Interviewer: The target is an XRE family transcriptional regulator from Cyanophyceae: MNANDLKQDAPEITLESLIETSGKTQRELGIALGVTELTIRNWAKRRKIPRLDNAAALAAELGVSLKTLTRSLQIDVARVPDDTRYPSDD

The starting nanobody, numbered sequentially along its chain, is: QVQLVESGGGLVQPGGSLRLSCAASGFTIRDYQMNWYRQVPGQGLEWVTSIYPENLKQYADSVKGRFTVSRDNPKSTVSLQMNSLKPEDTGVYYCMAQDLDDPKEKHWGQGTQVTVSS

This is the structural model for those sequences.
């Protein structure tokens, strides 16, 4: 296969896409986190970056790692180490 | 030696189903974004679906609701269940693994032919 023939590539992961994949509305997320729907919209539109405590709660609510959530906010985390793993984690 | 091998392609009637498999060797897929692309006759290569380490899934609009991607990290395999197949789904389907910690590193399979025809 020749990658130079690529006409359409995978979309970048965004907070909007994580929310869509989760099946939850921004209103529901606001209720779950105790913040306004406007606050969720501002994070999704990249107008504001959530504080760390809200980012952790958001990641938990969306069912993703904090690293994946941070990537969805367009922050480069490629060099961030993963958590320690044991063989049984497979 | 890193390798991806697709299987499960074939000829099917419109409305039918197929299940593609992608087997990885020489690495584990645990921390990889796993992707399916297809080469449609007379057109370029196009993205079909992605599955992330946390089982996050994204689908192209043209397949959403009909295709389901899944991964089995212990077996280093990815599957694509294709239901309600249309003639427009005809093409060569490629598996691609992308290292999320080194996005320039991409591994491609050789492809498997899917033909949807009366």
């Amino acid at each position: 296969m020749n990658a130079n023939d690529l006409k359409q590539d995978a979309p970048e992961i965004t907070l909007e896409s994580l929310i869509e994949t989760s099946g939850k509305t921004q209103r529901e997320l606001g209720i779950a986190l105790g913040v306004t729907e406007l606050t969720i919209r501002n994070w999704a539109k990249r107008r504001k970056i959530p504080r760390l405590d809200n980012a952790a709660a958001l990641a938990a609510e969306l069912g993703v790692s904090l690293k994946t959530l941070t990537r969805s906010l367009q922050i480069d985390v490629a060099r961030v180490p993963d958590d320690t793993r044991y063989p049984s984690d497979d | 030696q890193v390798q991806l091998v697709e299987s499960g392609g074939g000829l099917v009637q419109p409305g039918g189903s197929l299940r593609l498999s992608c087997a990885a060797s020489g690495f584990t897929i645990r921390d990889y974004q796993m992707n399916w692309y297809r080469q449609v006759p007379g057109q370029g290569l196009e993205w079909v679906t992605s599955i992330y380490p946390e089982n996050l899934k994204q689908y192209a609009d043209s397949v959403k609701g009909r295709f389901t991607v899944s991964r089995d990290n212990p077996k280093s395999t990815v599957s694509l269940q294709m239901n309600s197949l249309k003639p427009e789904d005809t093409g060569v389907y490629y598996c691609m693994a992308q290292d999320l910690d080194d996005p320039k590193e991409k591994h491609w399979g050789q492809g498997t032919q899917v033909t949807v025809s009366s």

Designer: Every structure and binding effect here is predicted by computation, not measured.

Interviewer: The first step is D102S, in the binder's CDR3. What does the aspartate touch?

Designer: Nothing on the target consistently. The replacement scores level with the start, and serine finds no partner either, so this charge seems to matter little. We keep the starting sequence as the working design.

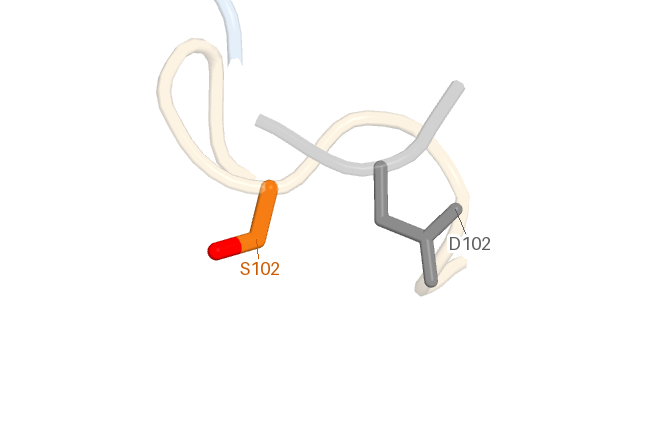
D102S, with no target residue near enough to draw; close-ups show old side chains in gray, new ones in orange and target residues in blue. Dashes in these pictures mark polar contacts in a single prediction; the discussion ignores those that don't recur across predictions.

Interviewer: What about Q33S/Y52F, in CDR1 and CDR2?

Designer: Q33 grazes target A10, and Y52 rests against target I13. The pair makes no appreciable predicted difference and is not kept. Serine loses touch, while phenylalanine still meets I13, a contact needing no hydroxyl. Binder Q58 gains a hydrogen bond to target S17, but the framework loses bonds to target Q8 and D9, so the changes may cancel.

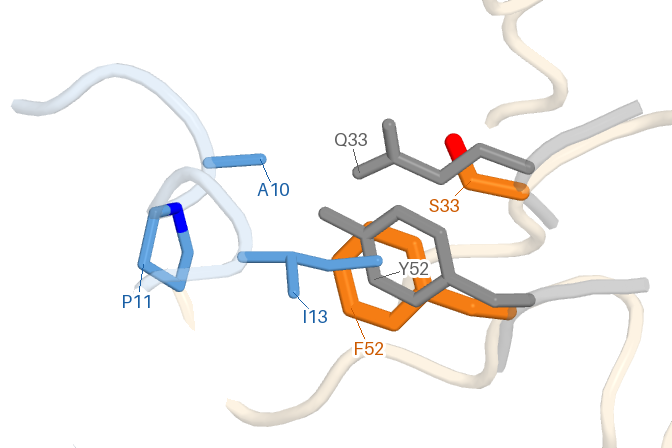
Q33S/Y52F with target A10, P11 and I13.

Interviewer: And E54L, in CDR2?

Designer: E54 lies against target T68 and hydrogen-bonds to it and to S65, including the S65 backbone. Leucine is predicted to destabilize the complex and is dropped. The model cannot place this variant reliably, so its contacts are unknown, but a hydrocarbon side chain cannot supply those bonds.

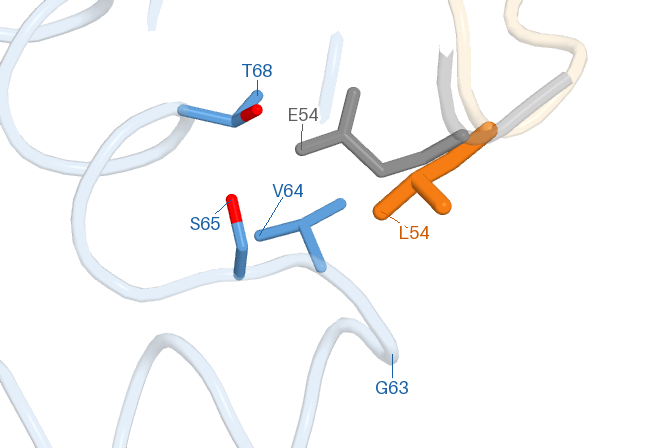
E54L with target G63, V64, S65 and T68.

Interviewer: K57R keeps a positive charge in CDR2. How does it fare?

Designer: K57 hydrogen-bonds to target T21 through its own backbone. The predicted result is essentially unchanged, so lysine stays. Arginine only brushes T21, and its larger charged group finds nothing new.

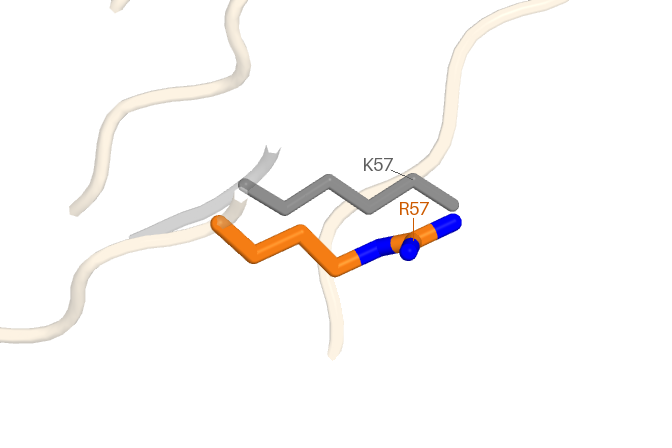
K57R, with no target residue close enough to show.

Interviewer: Next is R30T, in CDR1.

Designer: R30 leans on target R85 and D89, placing its positive charge near that of R85. Threonine scores about the same and is not adopted. It makes no lasting contact, so relief from repulsion may offset the lost packing.

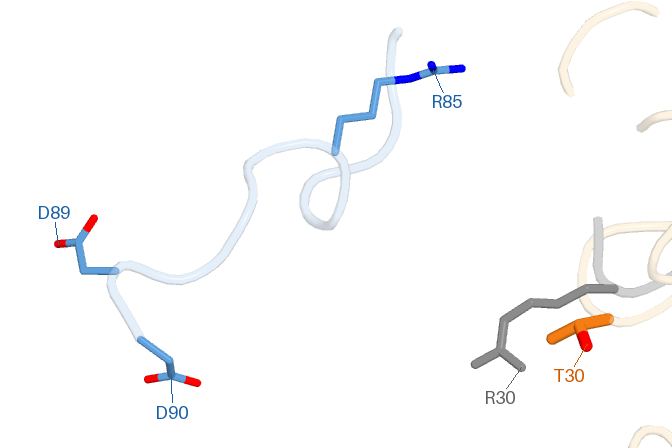
R30T with target R85, D89 and D90.

Interviewer: What happens with Y52L/D101V?

Designer: Y52 sits against target I13. D101, in CDR3, forms a salt bridge with target K67 but lies near the similarly charged D82. The pair is a large predicted gain and becomes the working design.

Valine nestles against target K67, V77 and A78, while leucine lightly touches I13, L18 and T68. Binder D31 takes up a salt bridge with K67 and no longer lies close to D82. Plausibly, this patch prefers a nonpolar group, with the lysine's charge met from elsewhere, though neither replacement can be credited alone.

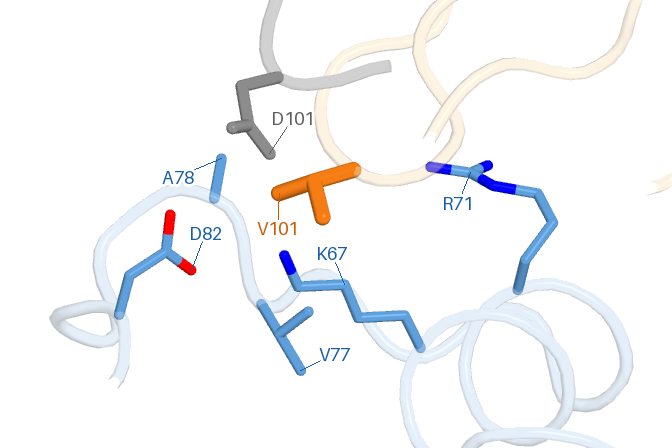
D101V, one replacement of the pair, with target K67, R71, V77, A78 and D82.

Interviewer: How about T28R/V101F?

Designer: T28, in CDR1, just reaches target D90, and V101 occupies the K67, V77 and A78 patch. This scores far below the working design and is discarded. Arginine finds no stable partner. Phenylalanine still meets K67 and V77 and makes a backbone hydrogen bond with A78. The ring may be too bulky to sit as valine does, but T28R could share the blame.

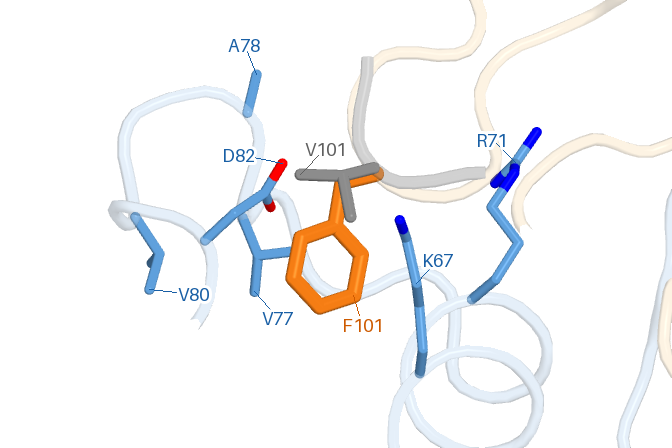
V101F with target K67, R71, V77, A78, V80 and D82.

Interviewer: And D31W/S50D, in CDR1 and CDR2?

Designer: D31 forms salt bridges with target K67 and R85, while S50 skims target A10. The result is a large predicted loss, so both are left out. Tryptophan lies against target Y86, giving up the salt bridges, and the new aspartate sits by nonpolar A10 and P11. Losing charge pairs and adding an unpaired charge could each be costly.

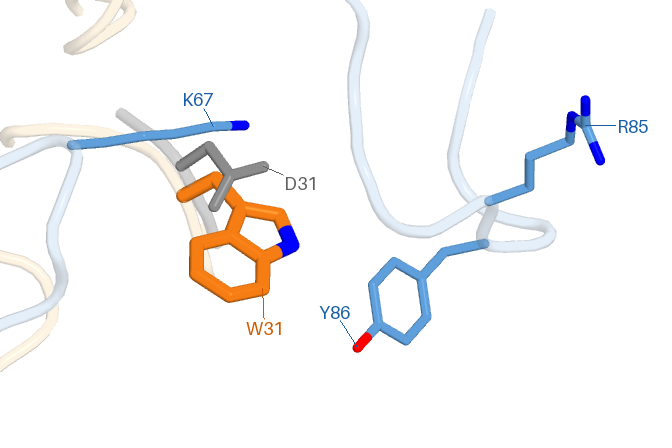
D31W with target K67, R85 and Y86.

Interviewer: What does N35D/K57L do?

Designer: At this point N35, in CDR1, has only slight contact with target A10, as K57 does with target T21. The pair is predicted to destabilize the complex and is not kept. Aspartate stays at the edge of A10, and leucine loses touch with the target. New hydrogen bonds appear, from binder Y37 to the A10 backbone and from binder Q98 to target R71, so the contacts hardly explain the loss. An acid beside a nonpolar residue is one possible cause.

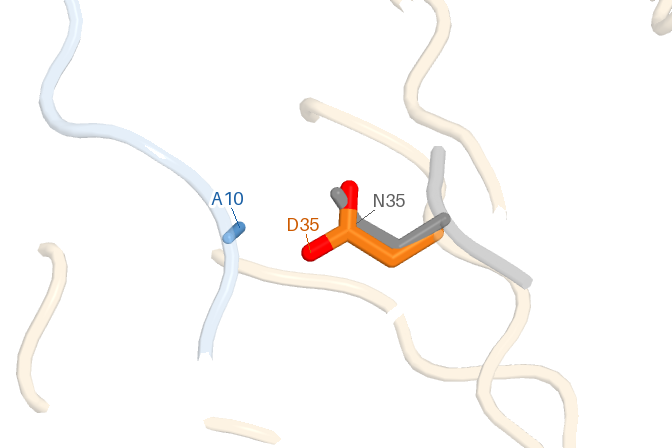
N35D with target A10.

Interviewer: L56Q puts a polar side chain in CDR2. What follows?

Designer: L56 is in loose contact with target L18, T21 and V64. Glutamine scores on a par with it, so leucine remains. The new side chain rests on T21 and hydrogen-bonds to it, apparently an even trade for light nonpolar contact.

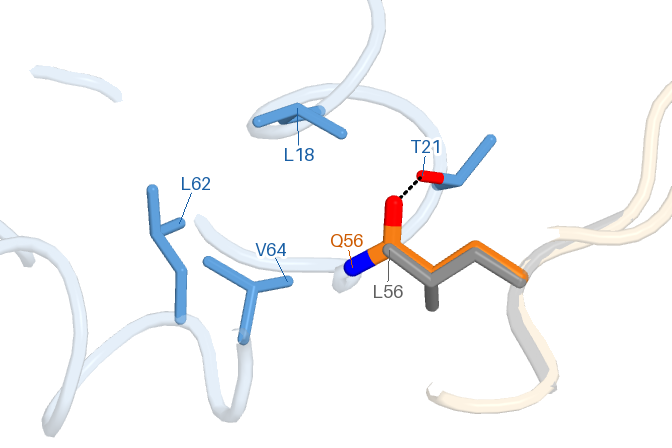
L56Q with target L18, T21, L62 and V64.

Interviewer: And P103L, in CDR3?

Designer: P103 lies against target R71. There is no clear predicted gain or loss, and proline stays. Leucine covers the same arginine, and binder Q33 gains a hydrogen bond to it. Either nonpolar side chain seems adequate there.

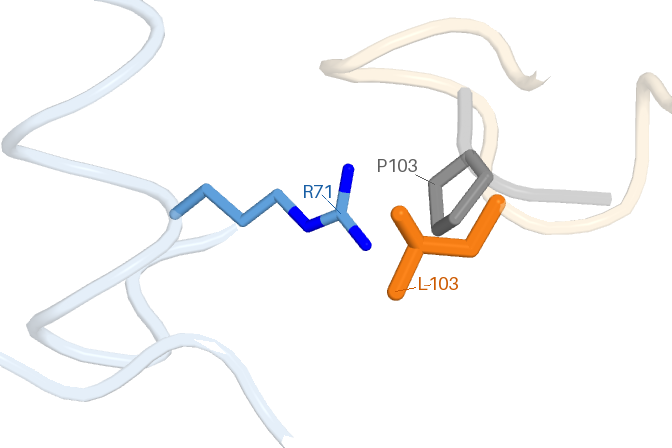
P103L with target R71.

Interviewer: Now K57R/L100R, spanning CDR2 and CDR3.

Designer: K57 grazes target T21, and the backbone of L100 hydrogen-bonds to target R71. The pair is predicted to destabilize the complex severely and is dropped. R57 still only grazes T21. R100 keeps the backbone bond, hydrogen-bonds to target S65 and presses against K67 and T68. However, it approaches positively charged R85, and binder D31 loses its salt bridge with K67.

Since K57R was neutral on the starting design, L100R is the likelier cause, probably by bringing positive charge into an already positive region.

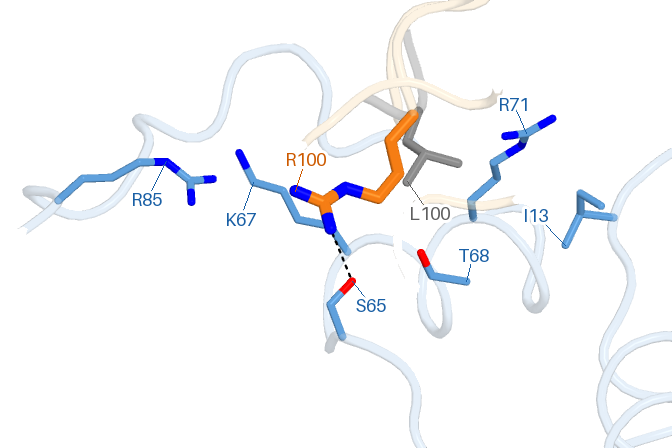
L100R with target I13, S65, K67, T68, R71 and R85.

Interviewer: V101I adds a single methylene group. Does that register?

Designer: V101 sits against target K67, V77 and A78. Isoleucine scores below it, so valine stays. The same three residues remain in contact, and binder Y37 gains a bond to the target's A10 backbone, so the contacts offer no explanation. A tight size limit would fit both this result and the earlier pair containing phenylalanine.

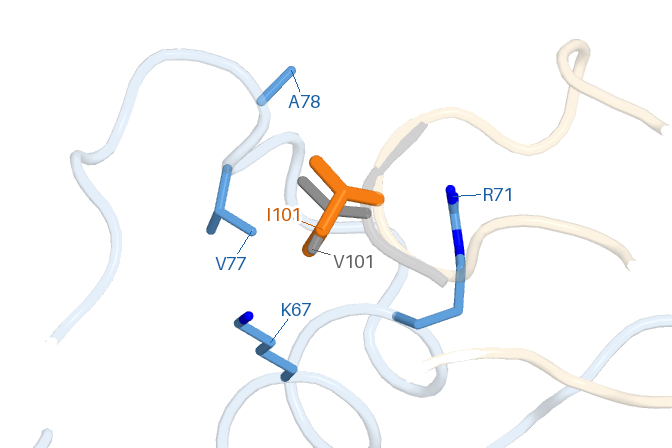
V101I with target K67, R71, V77 and A78.

Interviewer: What about L52F/P103T?

Designer: L52 lightly touches target I13, L18 and T68, and P103 rests on target R71. This is a large predicted loss, and neither is carried forward. Phenylalanine settles against I13, while threonine keeps only a faint contact with R71. In the framework, Y37 loses its hydrogen bond to target D9, and L45 and W47 lose backbone bonds to target Q8.

Some of those bonds also vanished with Q33S/Y52F, which was neutral, so they may not be the whole explanation. Weaker coverage of R71 could contribute.

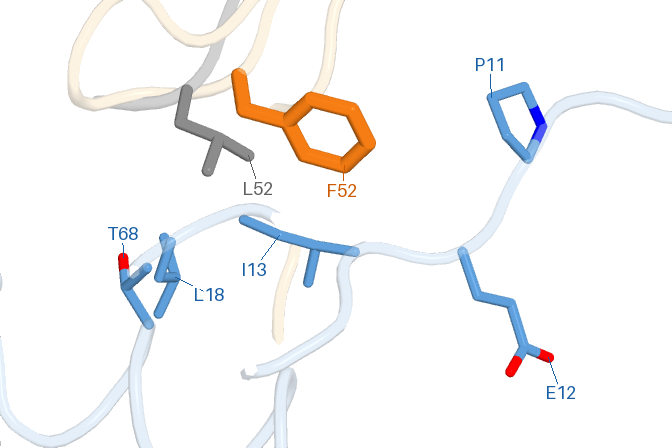
L52F with target P11, E12, I13, L18 and T68.

Interviewer: And I29F, in CDR1?

Designer: I29 makes no regular contact with the target. Phenylalanine is predicted to stabilize the complex and joins the working design. It does not engage the target either, but binder Q33 now rests against target I13, and Y37 hydrogen-bonds to the target's A10 backbone. The effect is presumably indirect, perhaps through the shape of the loop. The Y37 bond also appeared in variants that scored lower, so it is not enough by itself.

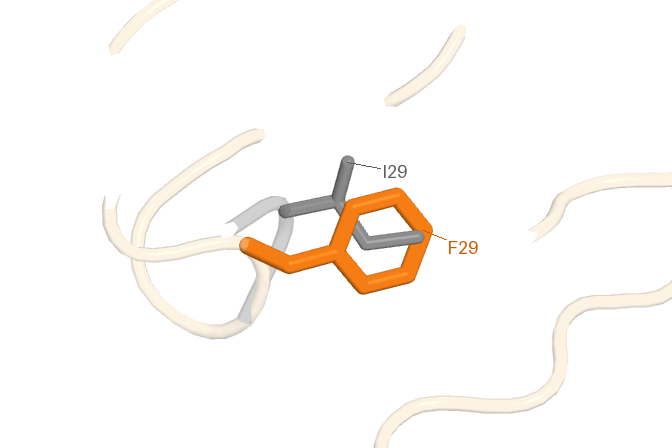
I29F, with no target residue within drawing range.

Interviewer: How does P53Y/L56T, both in CDR2, compare?

Designer: P53 skims target T68, and L56 now lies against target T21. The pair scores far below the working design and is set aside. Tyrosine only brushes target K67 and T68, and threonine only L18 and V64. Binder Q33 loses its contact with I13, and E54 no longer nestles against T68. Removing proline may reshape the loop, or threonine may be too short where leucine and glutamine both serve; this step cannot separate the two.

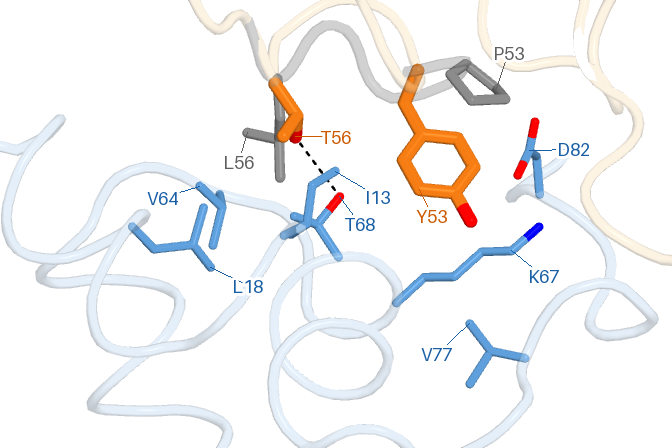
P53Y/L56T, with the old binder laid onto the new pose, beside target I13, L18, V64, K67, T68, V77 and D82.

Interviewer: What does Q58R do in CDR2?

Designer: Q58 makes glancing contact with target P11, S17 and T21. Arginine is a predicted gain and enters the working design. It lies firmly against all three and hydrogen-bonds to S17 and to the backbone of target E12. Binder L52 also settles against target T68. Arginine's length and hydrogen-bond donors probably let it fill a space that glutamine only borders.

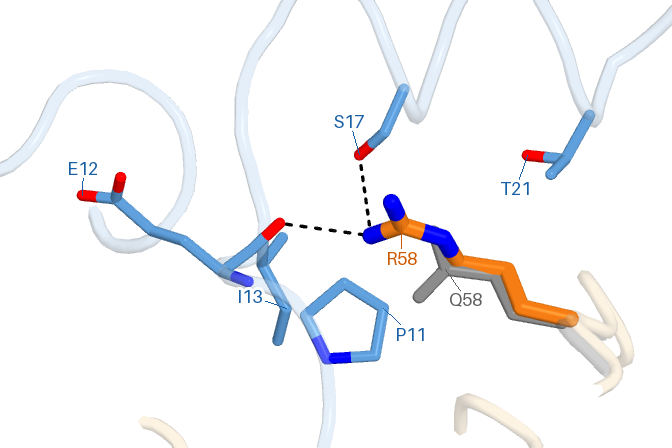
Q58R with target P11, E12, I13, S17 and T21.

Interviewer: And E54H?

Designer: E54 rests against target V64 and T68, with hydrogen bonds to T68 and to the side chain and backbone of S65. Histidine is a large predicted loss, so glutamate stays. Only the V64 contact survives, and neighbouring interactions loosen too, including binder L52 against T68. With leucine also scoring lower, the site appears to need glutamate's reach and hydrogen-bond acceptors, which polarity alone does not provide.

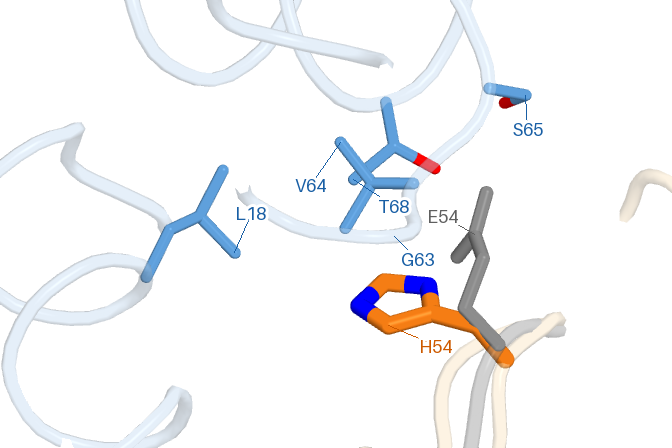
E54H with target L18, G63, V64, S65 and T68.

Interviewer: Which design comes out best overall?

Designer: The one carrying I29F/Y52L/Q58R/D101V. It scores far above the start, and its interface is predicted with confidence: QVQLVESGGGLVQPGGSLRLSCAASGFTFRDYQMNWYRQVPGQGLEWVTSILPENLKRYADSVKGRFTVSRDNPKSTVSLQMNSLKPEDTGVYYCMAQDLVDPKEKHWGQGTQVTVSS

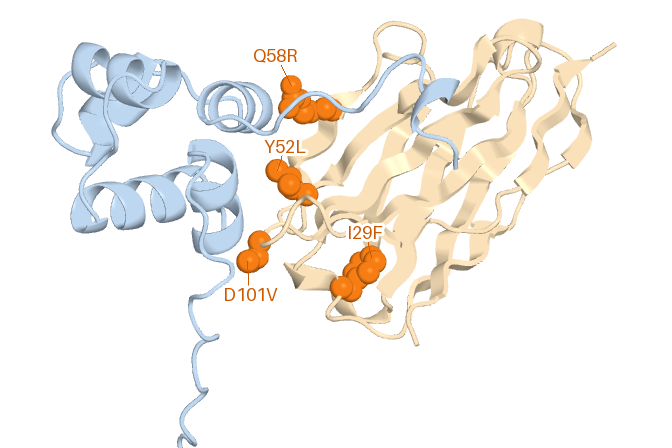
The final complex, with the target in pale blue, the binder in pale orange and side chains that differ from the start as orange spheres.

Interviewer: So what does this target want from a binder?

Designer: The predictions favor glutamate at binder position 54, bonding to target S65 and T68, and arginine at 58, lying along P11, S17 and T21 and reaching the E12 backbone. At 101 they favor compact, nonpolar valine against target K67, V77 and A78, in a design with leucine at 52 and aspartate at 31 to pair with K67. Phenylalanine at 29 seems to help indirectly. Position 56 accepts leucine or glutamine near target T21, and 103 accepts proline or leucine against R71.

The modelled framework also carries much of the interface. Binder Y37, L45, W47, Y94 and W108 hold the target's N-terminal stretch through nonpolar contacts and hydrogen bonds, although none was replaced to test its importance.

The predictions argue against leucine or histidine at 54 and against enlarging 101. Less certainly, because these came in pairs, they disfavor positive charge at 100, new acids near target A10, removing the acid at 31, and disturbing P53 and L56 together. Added contacts tend not to pay when they crowd a small site or displace a well-matched charge pair.